User: The target is a DUF5666 domain-containing protein from a Vulcanimicrobiota bacterium.

Target sequence: MKRSFFLLSAMLALAPSALWAHPSHTLSFSGRLVGIHYQQPSIDVRVGAKTLEVRVTPNTSIQRSGVFATLASLRLGDRVEVLAARSGKMLVAQSISAH

Starting nanobody, numbered sequentially: QVQLVESGGGLVQAGGSLRLSCAASGRTSSIALMGWFRQAPGKEREIVGAILWSGGNTYYADSVRGRVTISRDYAQNTVYLQMNSLKPEDTAVYYCAALGRRKYYISIEPSGFDYWGQGTQVTVSS

Co-folded model of the target and the binder:
């Protein structure tokens, strides 16, 4: 079975097209950046009435306004689009695109 | 440990302007973030905007963006909310709030703020 990686980076910006039935607990959501925990690190994203904590790792791809960035570039109140994988009770960010 | 006192509220006509002040006293060196919130009757308290105490970066809620400015007078430990182009829907009790310095954490959610003023009423007549 081939890897359909086209899923992939461009799709992560806006993944409208294809769903792959692979064993993945990947979630895509958007909301407001309402908190930053610098020691973990993680971010709190408000999505509707809920706030989701998403862990940031060295492998997390971060962009701000279309430019590759780091956690330090994110600002409270940014609109963020997050692609995260579920790891137990934790969400781990694969990518964060802030505007 | 930190006391906050709002002032400057009042009655203003739609289209008008108003400047709120929040004077902080006590252990003000422990403040990391100052915020302005508002609560209209029957509604949840909502953020208007916030300012980082030492860096000066600001956040504004979408409902007020472009119409408000938060500024700070460091010498007097005072934060201001300048509101322009006021609308009847801006009628609310406005609260100043402060988030105390914590180990590597910042937030703009109401539950994240440690100190609150008693509020000042802003009424915008149509």
């Amino acid at each position: 079975m081939k890897r359909s990686f086209f899923l992939l980076s461009a799709m992560l910006a806006l993944a409208p097209s294809a769903l792959w039935a692979h064993p993945s607990h990947t979630l895509s959501f958007s909301g407001r950046l309402v908190g930053i925990h610098y020691q973990q690190p993680s971010i709190d994203v408000r999505v509707g009435a809920k706030t989701l904590e998403v862990r940031v790792t060295p492998n997390t791809s971060i962009q701000r306004s279309g430019v590759f960035a780091t956690l330090a570039s994110l600002r409270l109140g940014d609109r963020v689009e997050v692609l995260a994988a579920r790891s137990g009770k934790m969400l781990v960010a694969q990518s964060i695109s802030a505007h | 440990q930190v006391q906050l006192v709002e002032s400057g509220g009042g009655l203003v006509q739609a289209g008008g302007s108003l400047r709120l002040s929040c004077a902080a006293s006590g252990r003000t060196s422990s403040i990391a973030l100052m915020g302005w919130f508002r609560q209209a009757p029957g509604k949840e308290r909502e953020i208007v905007g916030a300012i980082l105490w030492s860096g000066g970066n600001t956040y504004y809620a979408d409902s007020v963006r472009g119409r408000v400015t938060i500024s700070r007078d460091y010498a007097q430990n005072t934060v201001y909310l300048q509101m322009n182009s006021l609308k009847p829907e801006d009628t609310a009790v406005y609260y100043c709030a402060a988030l105390g310095r914590r180990k590597y954490y910042i937030s703009i959610e109401p539950s994240g703020f440690d100190y609150w003023g008693q509020g000042t009423q802003v009424t915008v007549s149509s």

Advisor: All structures and binding effects here come from computation rather than measurement.

User: In the binder's CDR3, Y105 rests against target H37, and S107 hydrogen-bonds to the backbone of target V34. Would Y105->F with S107->H likely compromise the binder's hold?

Advisor: Yes, the predicted hold is far weaker, and no reliable bound arrangement emerges. Both edits remove a hydroxyl, and histidine adds bulk, but their effects can't be separated.

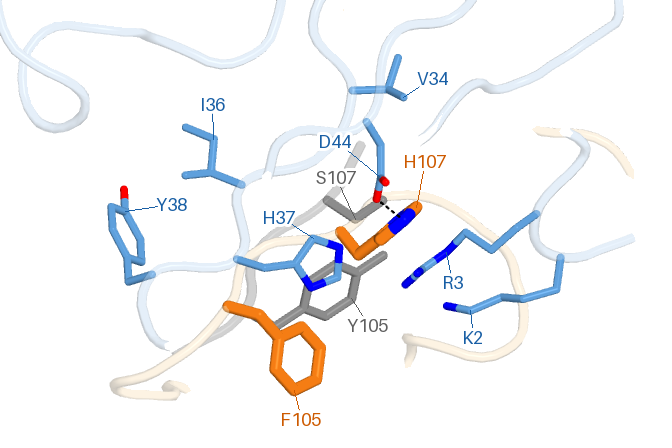
Binder edits Y105->F and S107->H near target V34, H37 and D44, with old side chains gray, new ones orange and target residues blue. Each close-up shows one of several predicted models, with close polar atoms joined by dashes; the description keeps to bonds found in a majority of the models.

User: Binder T58, in CDR2, has no stable target contact. Y104, in CDR3, pairs backbones with target Y38 and touches Q39. Does T58->I with Y104->S weaken or strengthen predicted binding?

Advisor: It strengthens it greatly, making this variant the current lead. S104 keeps both contacts, I58 gains none, and binder Y105 now also touches target I36. These small differences don't show which edit matters.

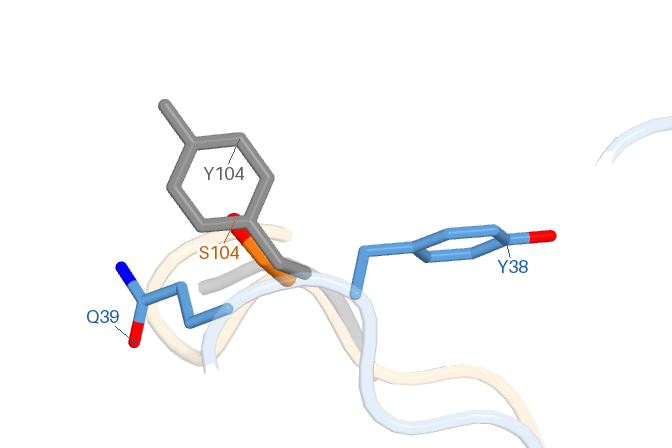
Binder Y104->S beside target Y38 and Q39.

User: Binder L99, in CDR3, also lacks a lasting contact. Would the L99->I variant outcompete the current lead?

Advisor: Yes, plausibly it would: predicted binding improves, so I99 joins the lead. It makes no steady contact either, so any benefit is presumably indirect, perhaps through the loop's shape.

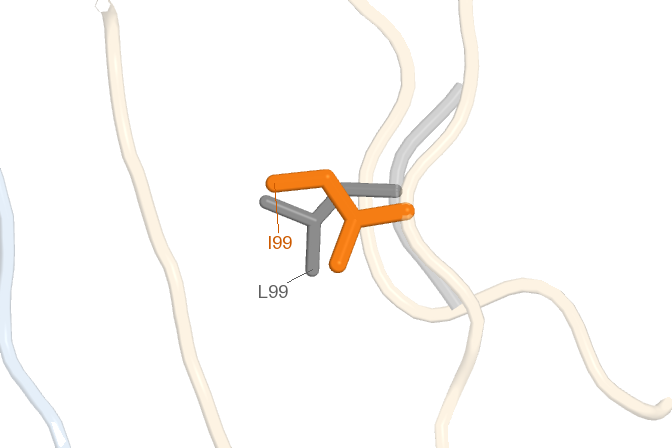
Binder L99->I, with no target residue close enough to draw.

User: Binder Y105 touches target I36 and H37, while I108 pairs backbones with target V34 and nestles against V34 and L76. Say we engineered Y105->V and I108->M into the binder. Gain, loss, or no real change?

Advisor: A large predicted loss, with no dependable placement on the target. Valine's shorter reach or methionine's flexibility could be responsible.

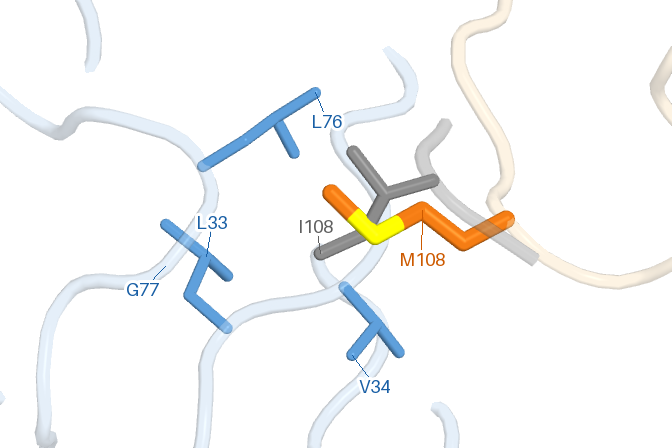
Binder I108->M among target L33, V34, L76 and G77.

User: Besides its backbone bond to target Y38, binder S104 touches and now hydrogen-bonds to Q39. Y105 lies against target I36 and H37. Would S104->T with Y105->N help or hurt?

Advisor: They are predicted to hurt badly. T104 loses the Q39 hydrogen bond, and N105 gains one to H37 but leaves I36. A small polar group may be a poor substitute for the ring, though threonine could share the blame.

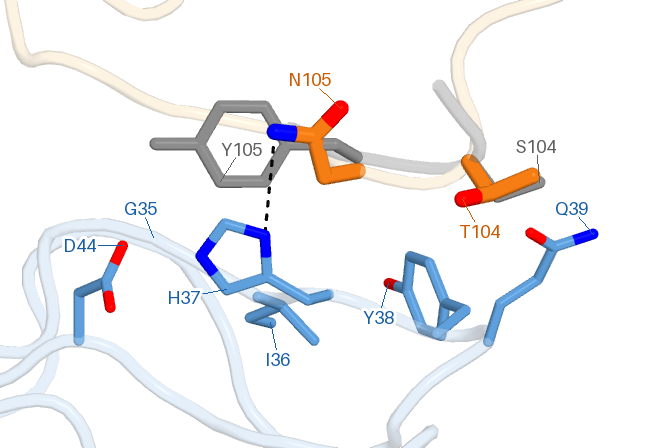
Binder S104->T and Y105->N near target I36, H37, Y38 and Q39.

User: Would S104->R alone, replacing that serine beside target Y38 and Q39, likely compromise the hold?

Advisor: Unlikely; the hold probably stays the same, and the lead keeps serine. Arginine retains the backbone bond and Q39 contact, trading the Q39 hydrogen bond for packing against Y38. Those changes may offset each other.

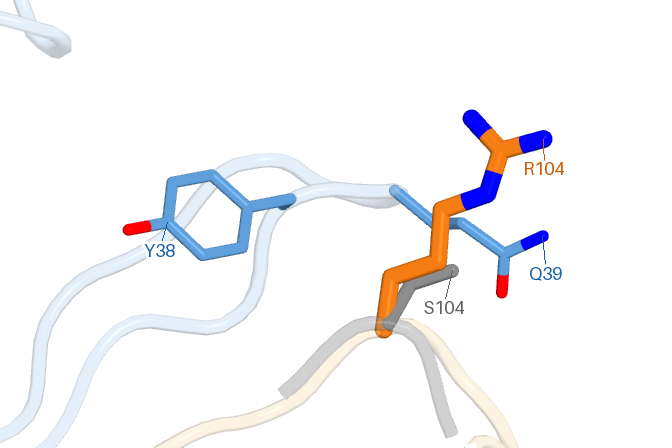
Binder S104->R beside target Y38 and Q39.

User: Binder Y105 meets target I36 and H37, and S107 bonds to the V34 backbone. Does Y105->F with S107->T weaken or strengthen binding?

Advisor: It weakens predicted binding. T107 keeps the V34 bond, but F105 loses I36, and binder S104 loses its Q39 hydrogen bond. The missing tyrosine hydroxyl or threonine's added methyl may shift the loop.

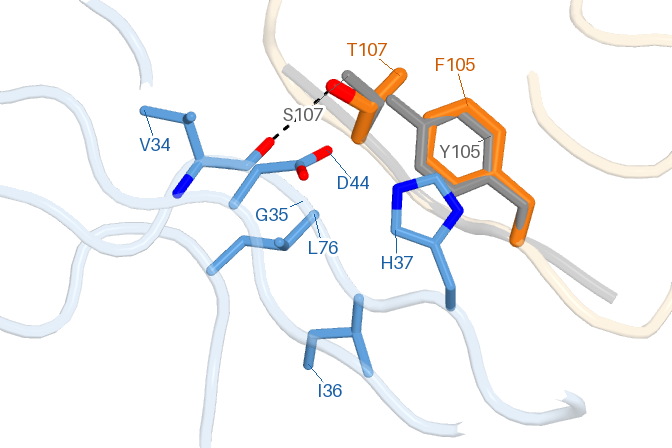
Binder Y105->F and S107->T near target V34, I36, H37 and D44.

User: Would the Y105->L variant, replacing the ring against target I36 and H37, outcompete the current lead?

Advisor: Plausibly not; they look evenly matched in the predictions, so tyrosine stays. Leucine touches only H37, suggesting that a sizeable nonpolar side chain suffices and the I36 contact is dispensable here.

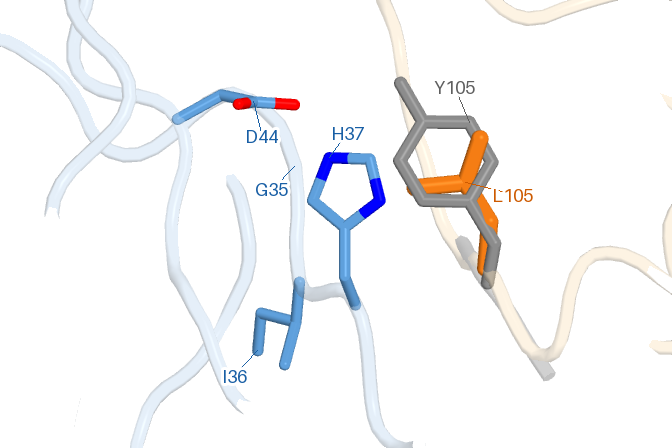
Binder Y105->L near target G35, I36, H37 and D44.

User: Binder I106 pairs backbones with target I36 and sits among I36, Y38 and L76. Say we engineered I106->V, plus S104->T beside target Y38 and Q39. Gain, loss, or no real change?

Advisor: A large loss is expected. V106 keeps the same partners, while T104 loses the Q39 hydrogen bond, which arginine gave up harmlessly. Valine may underfill this hydrophobic patch, or threonine's branching may fit poorly.

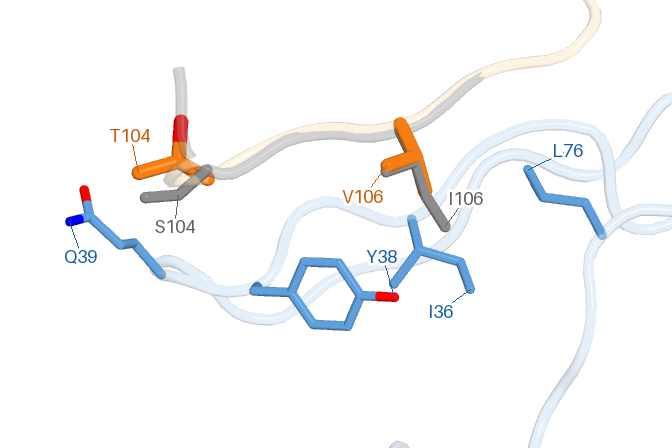
Binder S104->T and I106->V near target I36, Y38, Q39 and L76.

User: Binder E109, in CDR3, touches target V34 and forms a salt bridge with R46. Would E109->D help or hurt?

Advisor: It is predicted to hurt. Both contacts survive, so they don't explain the drop directly. Aspartate is one carbon shorter and may reach R46 with poorer geometry.

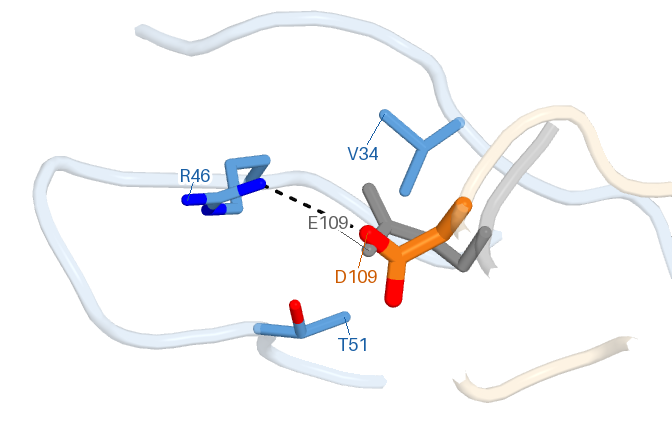
Binder E109->D near target V34, R46 and T51.

User: Would S104->Y, restoring the original residue in place of serine beside target Y38 and Q39, likely compromise the hold?

Advisor: Unlikely; the predicted hold is about the same, and the lead is unchanged. Y104 keeps the backbone bond and touches Q39 without hydrogen-bonding to it, while binder Y105 gains target G35. This suggests that T58->I drove the earlier large gain.

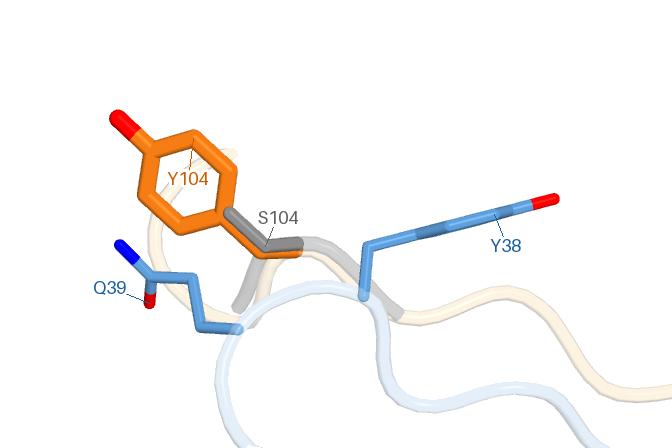
Binder S104->Y beside target Y38 and Q39.

User: Binder S107 hydrogen-bonds to the backbone of target V34. Does S107->V weaken or strengthen binding?

Advisor: It sharply weakens predicted binding, leaving no credible bound arrangement. Valine has no hydroxyl for that bond, and its branching may crowd the site. That fits threonine keeping the bond and the histidine variant losing its placement.

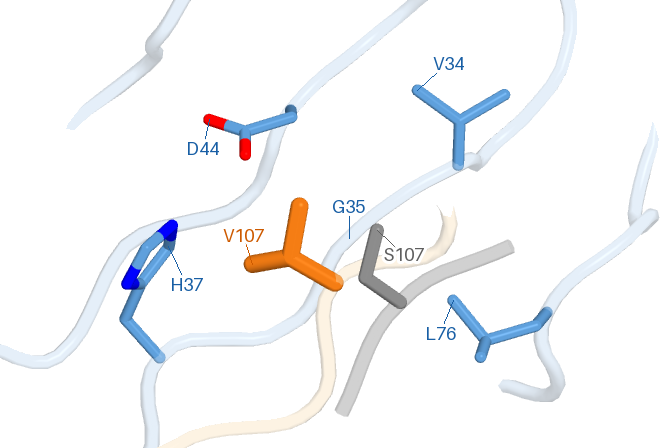
Binder S107->V near target V34, G35, H37, D44 and L76.

User: Binder S104 bonds to target Y38 and Q39, and I106 sits among target I36, Y38 and L76. Would a variant with S104->I and I106->L outcompete the current lead?

Advisor: No, it is predicted to lose by a wide margin. Both backbone bonds persist, but I104 lacks the Q39 hydrogen bond and L106 no longer packs against I36. Leucine's shape may suit the patch poorly, though branching at 104 is again a suspect.

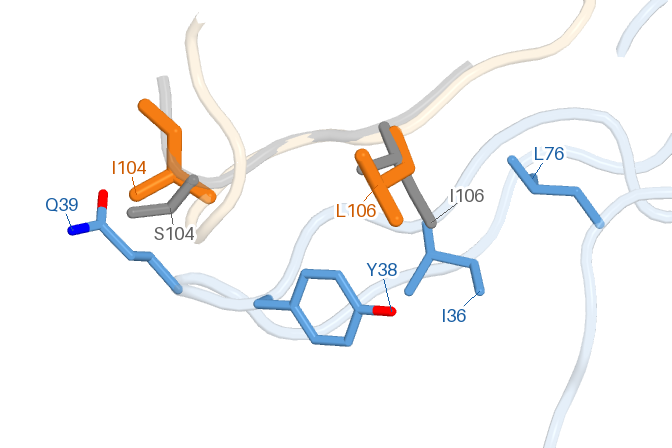
Binder S104->I and I106->L near target I36, Y38, Q39 and L76.

User: Binder F113, in CDR3, has no regular target contact. Say we engineered F113->Y, plus S104->R beside target Y38 and Q39. Gain, loss, or no real change?

Advisor: A predicted gain, and both edits enter the lead. R104 again trades the Q39 hydrogen bond for packing against Y38, and binder Y105 picks up target G35. Since S104->R alone was neutral, F113->Y probably contributes, although Y113 has no steady contact to explain how.

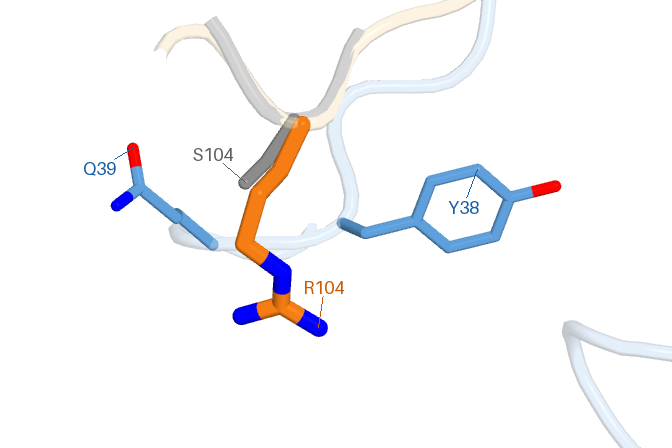
Binder S104->R beside target Y38 and Q39.

User: Binder R104 lies against target Y38 and Q39, and I106 against target I36, Y38 and L76. Would R104->F with I106->W help or hurt?

Advisor: They are expected to hurt severely, and the binder finds no convincing position. Position 104 has tolerated tyrosine, so an oversized tryptophan at 106 seems the likelier cause, though neither edit is isolated.

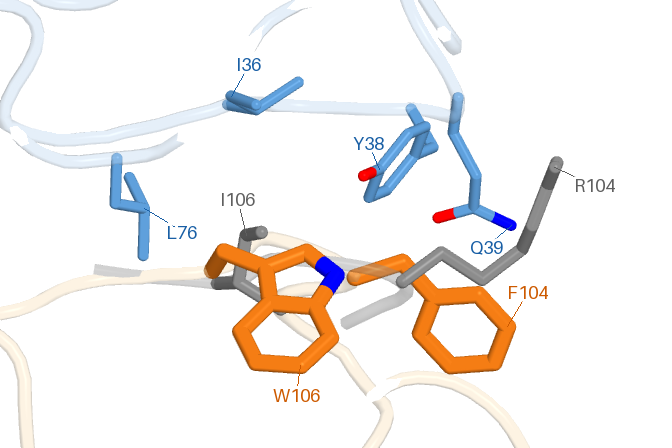
Binder R104->F and I106->W near target I36, Y38, Q39 and L76.

User: Binder R104 contacts target Y38 and Q39, and E109 contacts target V34 and R46. Would R104->Y with E109->D likely compromise the hold?

Advisor: Yes, the modelled hold is much weaker. Y104 stops packing against Y38, and D109 keeps its salt bridge but leaves V34. Binder Y59 loses target G77, and binder I106 stops packing against I36. A new salt bridge from binder R102 to target D44 evidently doesn't compensate. E109->D was unfavorable alone and probably contributes here.

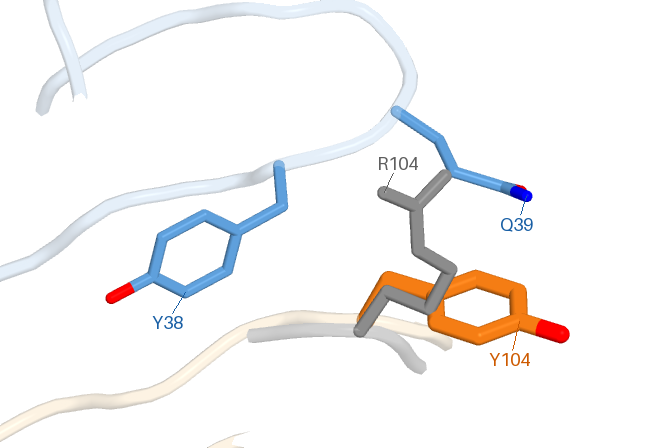
Binder R104->Y beside target Y38 and Q39.

User: Binder Y105 now covers target G35, I36 and H37 and hydrogen-bonds to D44. I108 sits against target V34 and L76. Does Y105->F with I108->M weaken or strengthen binding?

Advisor: It greatly weakens predicted binding. F105 loses G35 and the D44 bond, and binder Y59 loses target G77, while M108 keeps isoleucine's contacts. The missing hydroxyl may matter, but leucine at 105 managed without one earlier, so methionine's fit is also in question.

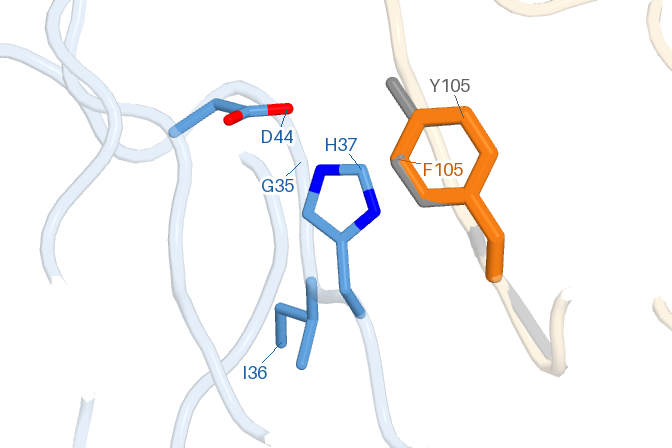
Binder Y105->F near target G35, I36, H37 and D44.

User: Which design comes out best overall, and what does this target want from a binder?

Advisor: The best carries T58->I, L99->I, Y104->R and F113->Y. It is predicted to bind far better than the start, with a confidently modelled interface.

Final sequence: QVQLVESGGGLVQAGGSLRLSCAASGRTSSIALMGWFRQAPGKEREIVGAILWSGGNIYYADSVRGRVTISRDYAQNTVYLQMNSLKPEDTAVYYCAAIGRRKRYISIEPSGYDYWGQGTQVTVSS

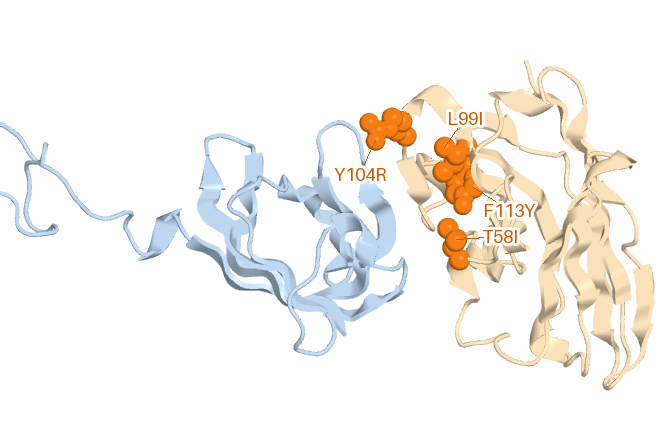
The whole final complex, with the target pale blue, the binder pale orange and side chains that differ from the start as orange spheres.

The predictions favor a CDR3 running along the target's V34 to Y38 stretch, with backbone bonds from binder 104, 106 and 108 to target Y38, I36 and V34. Binder Y59 adds contact with target L76 and G77.

They favor isoleucine at binder 106 and 108 against the hydrophobic surface around target L76, although replacements there only came paired with other edits. Position 107 prefers a small hydroxyl-bearing serine for the V34 backbone, and 109 prefers glutamate's reach toward target R46. Tyrosine at 105 meets target H37 and D44, with leucine comparable in an earlier lead. Position 104 accepts serine, tyrosine or arginine. Binder I58, I99 and Y113 appear to help indirectly.

The predictions argue against valine at 107 and aspartate at 109. Less certainly, they discourage reshaping either interface isoleucine, putting threonine or isoleucine at 104, or using phenylalanine or a small residue at 105.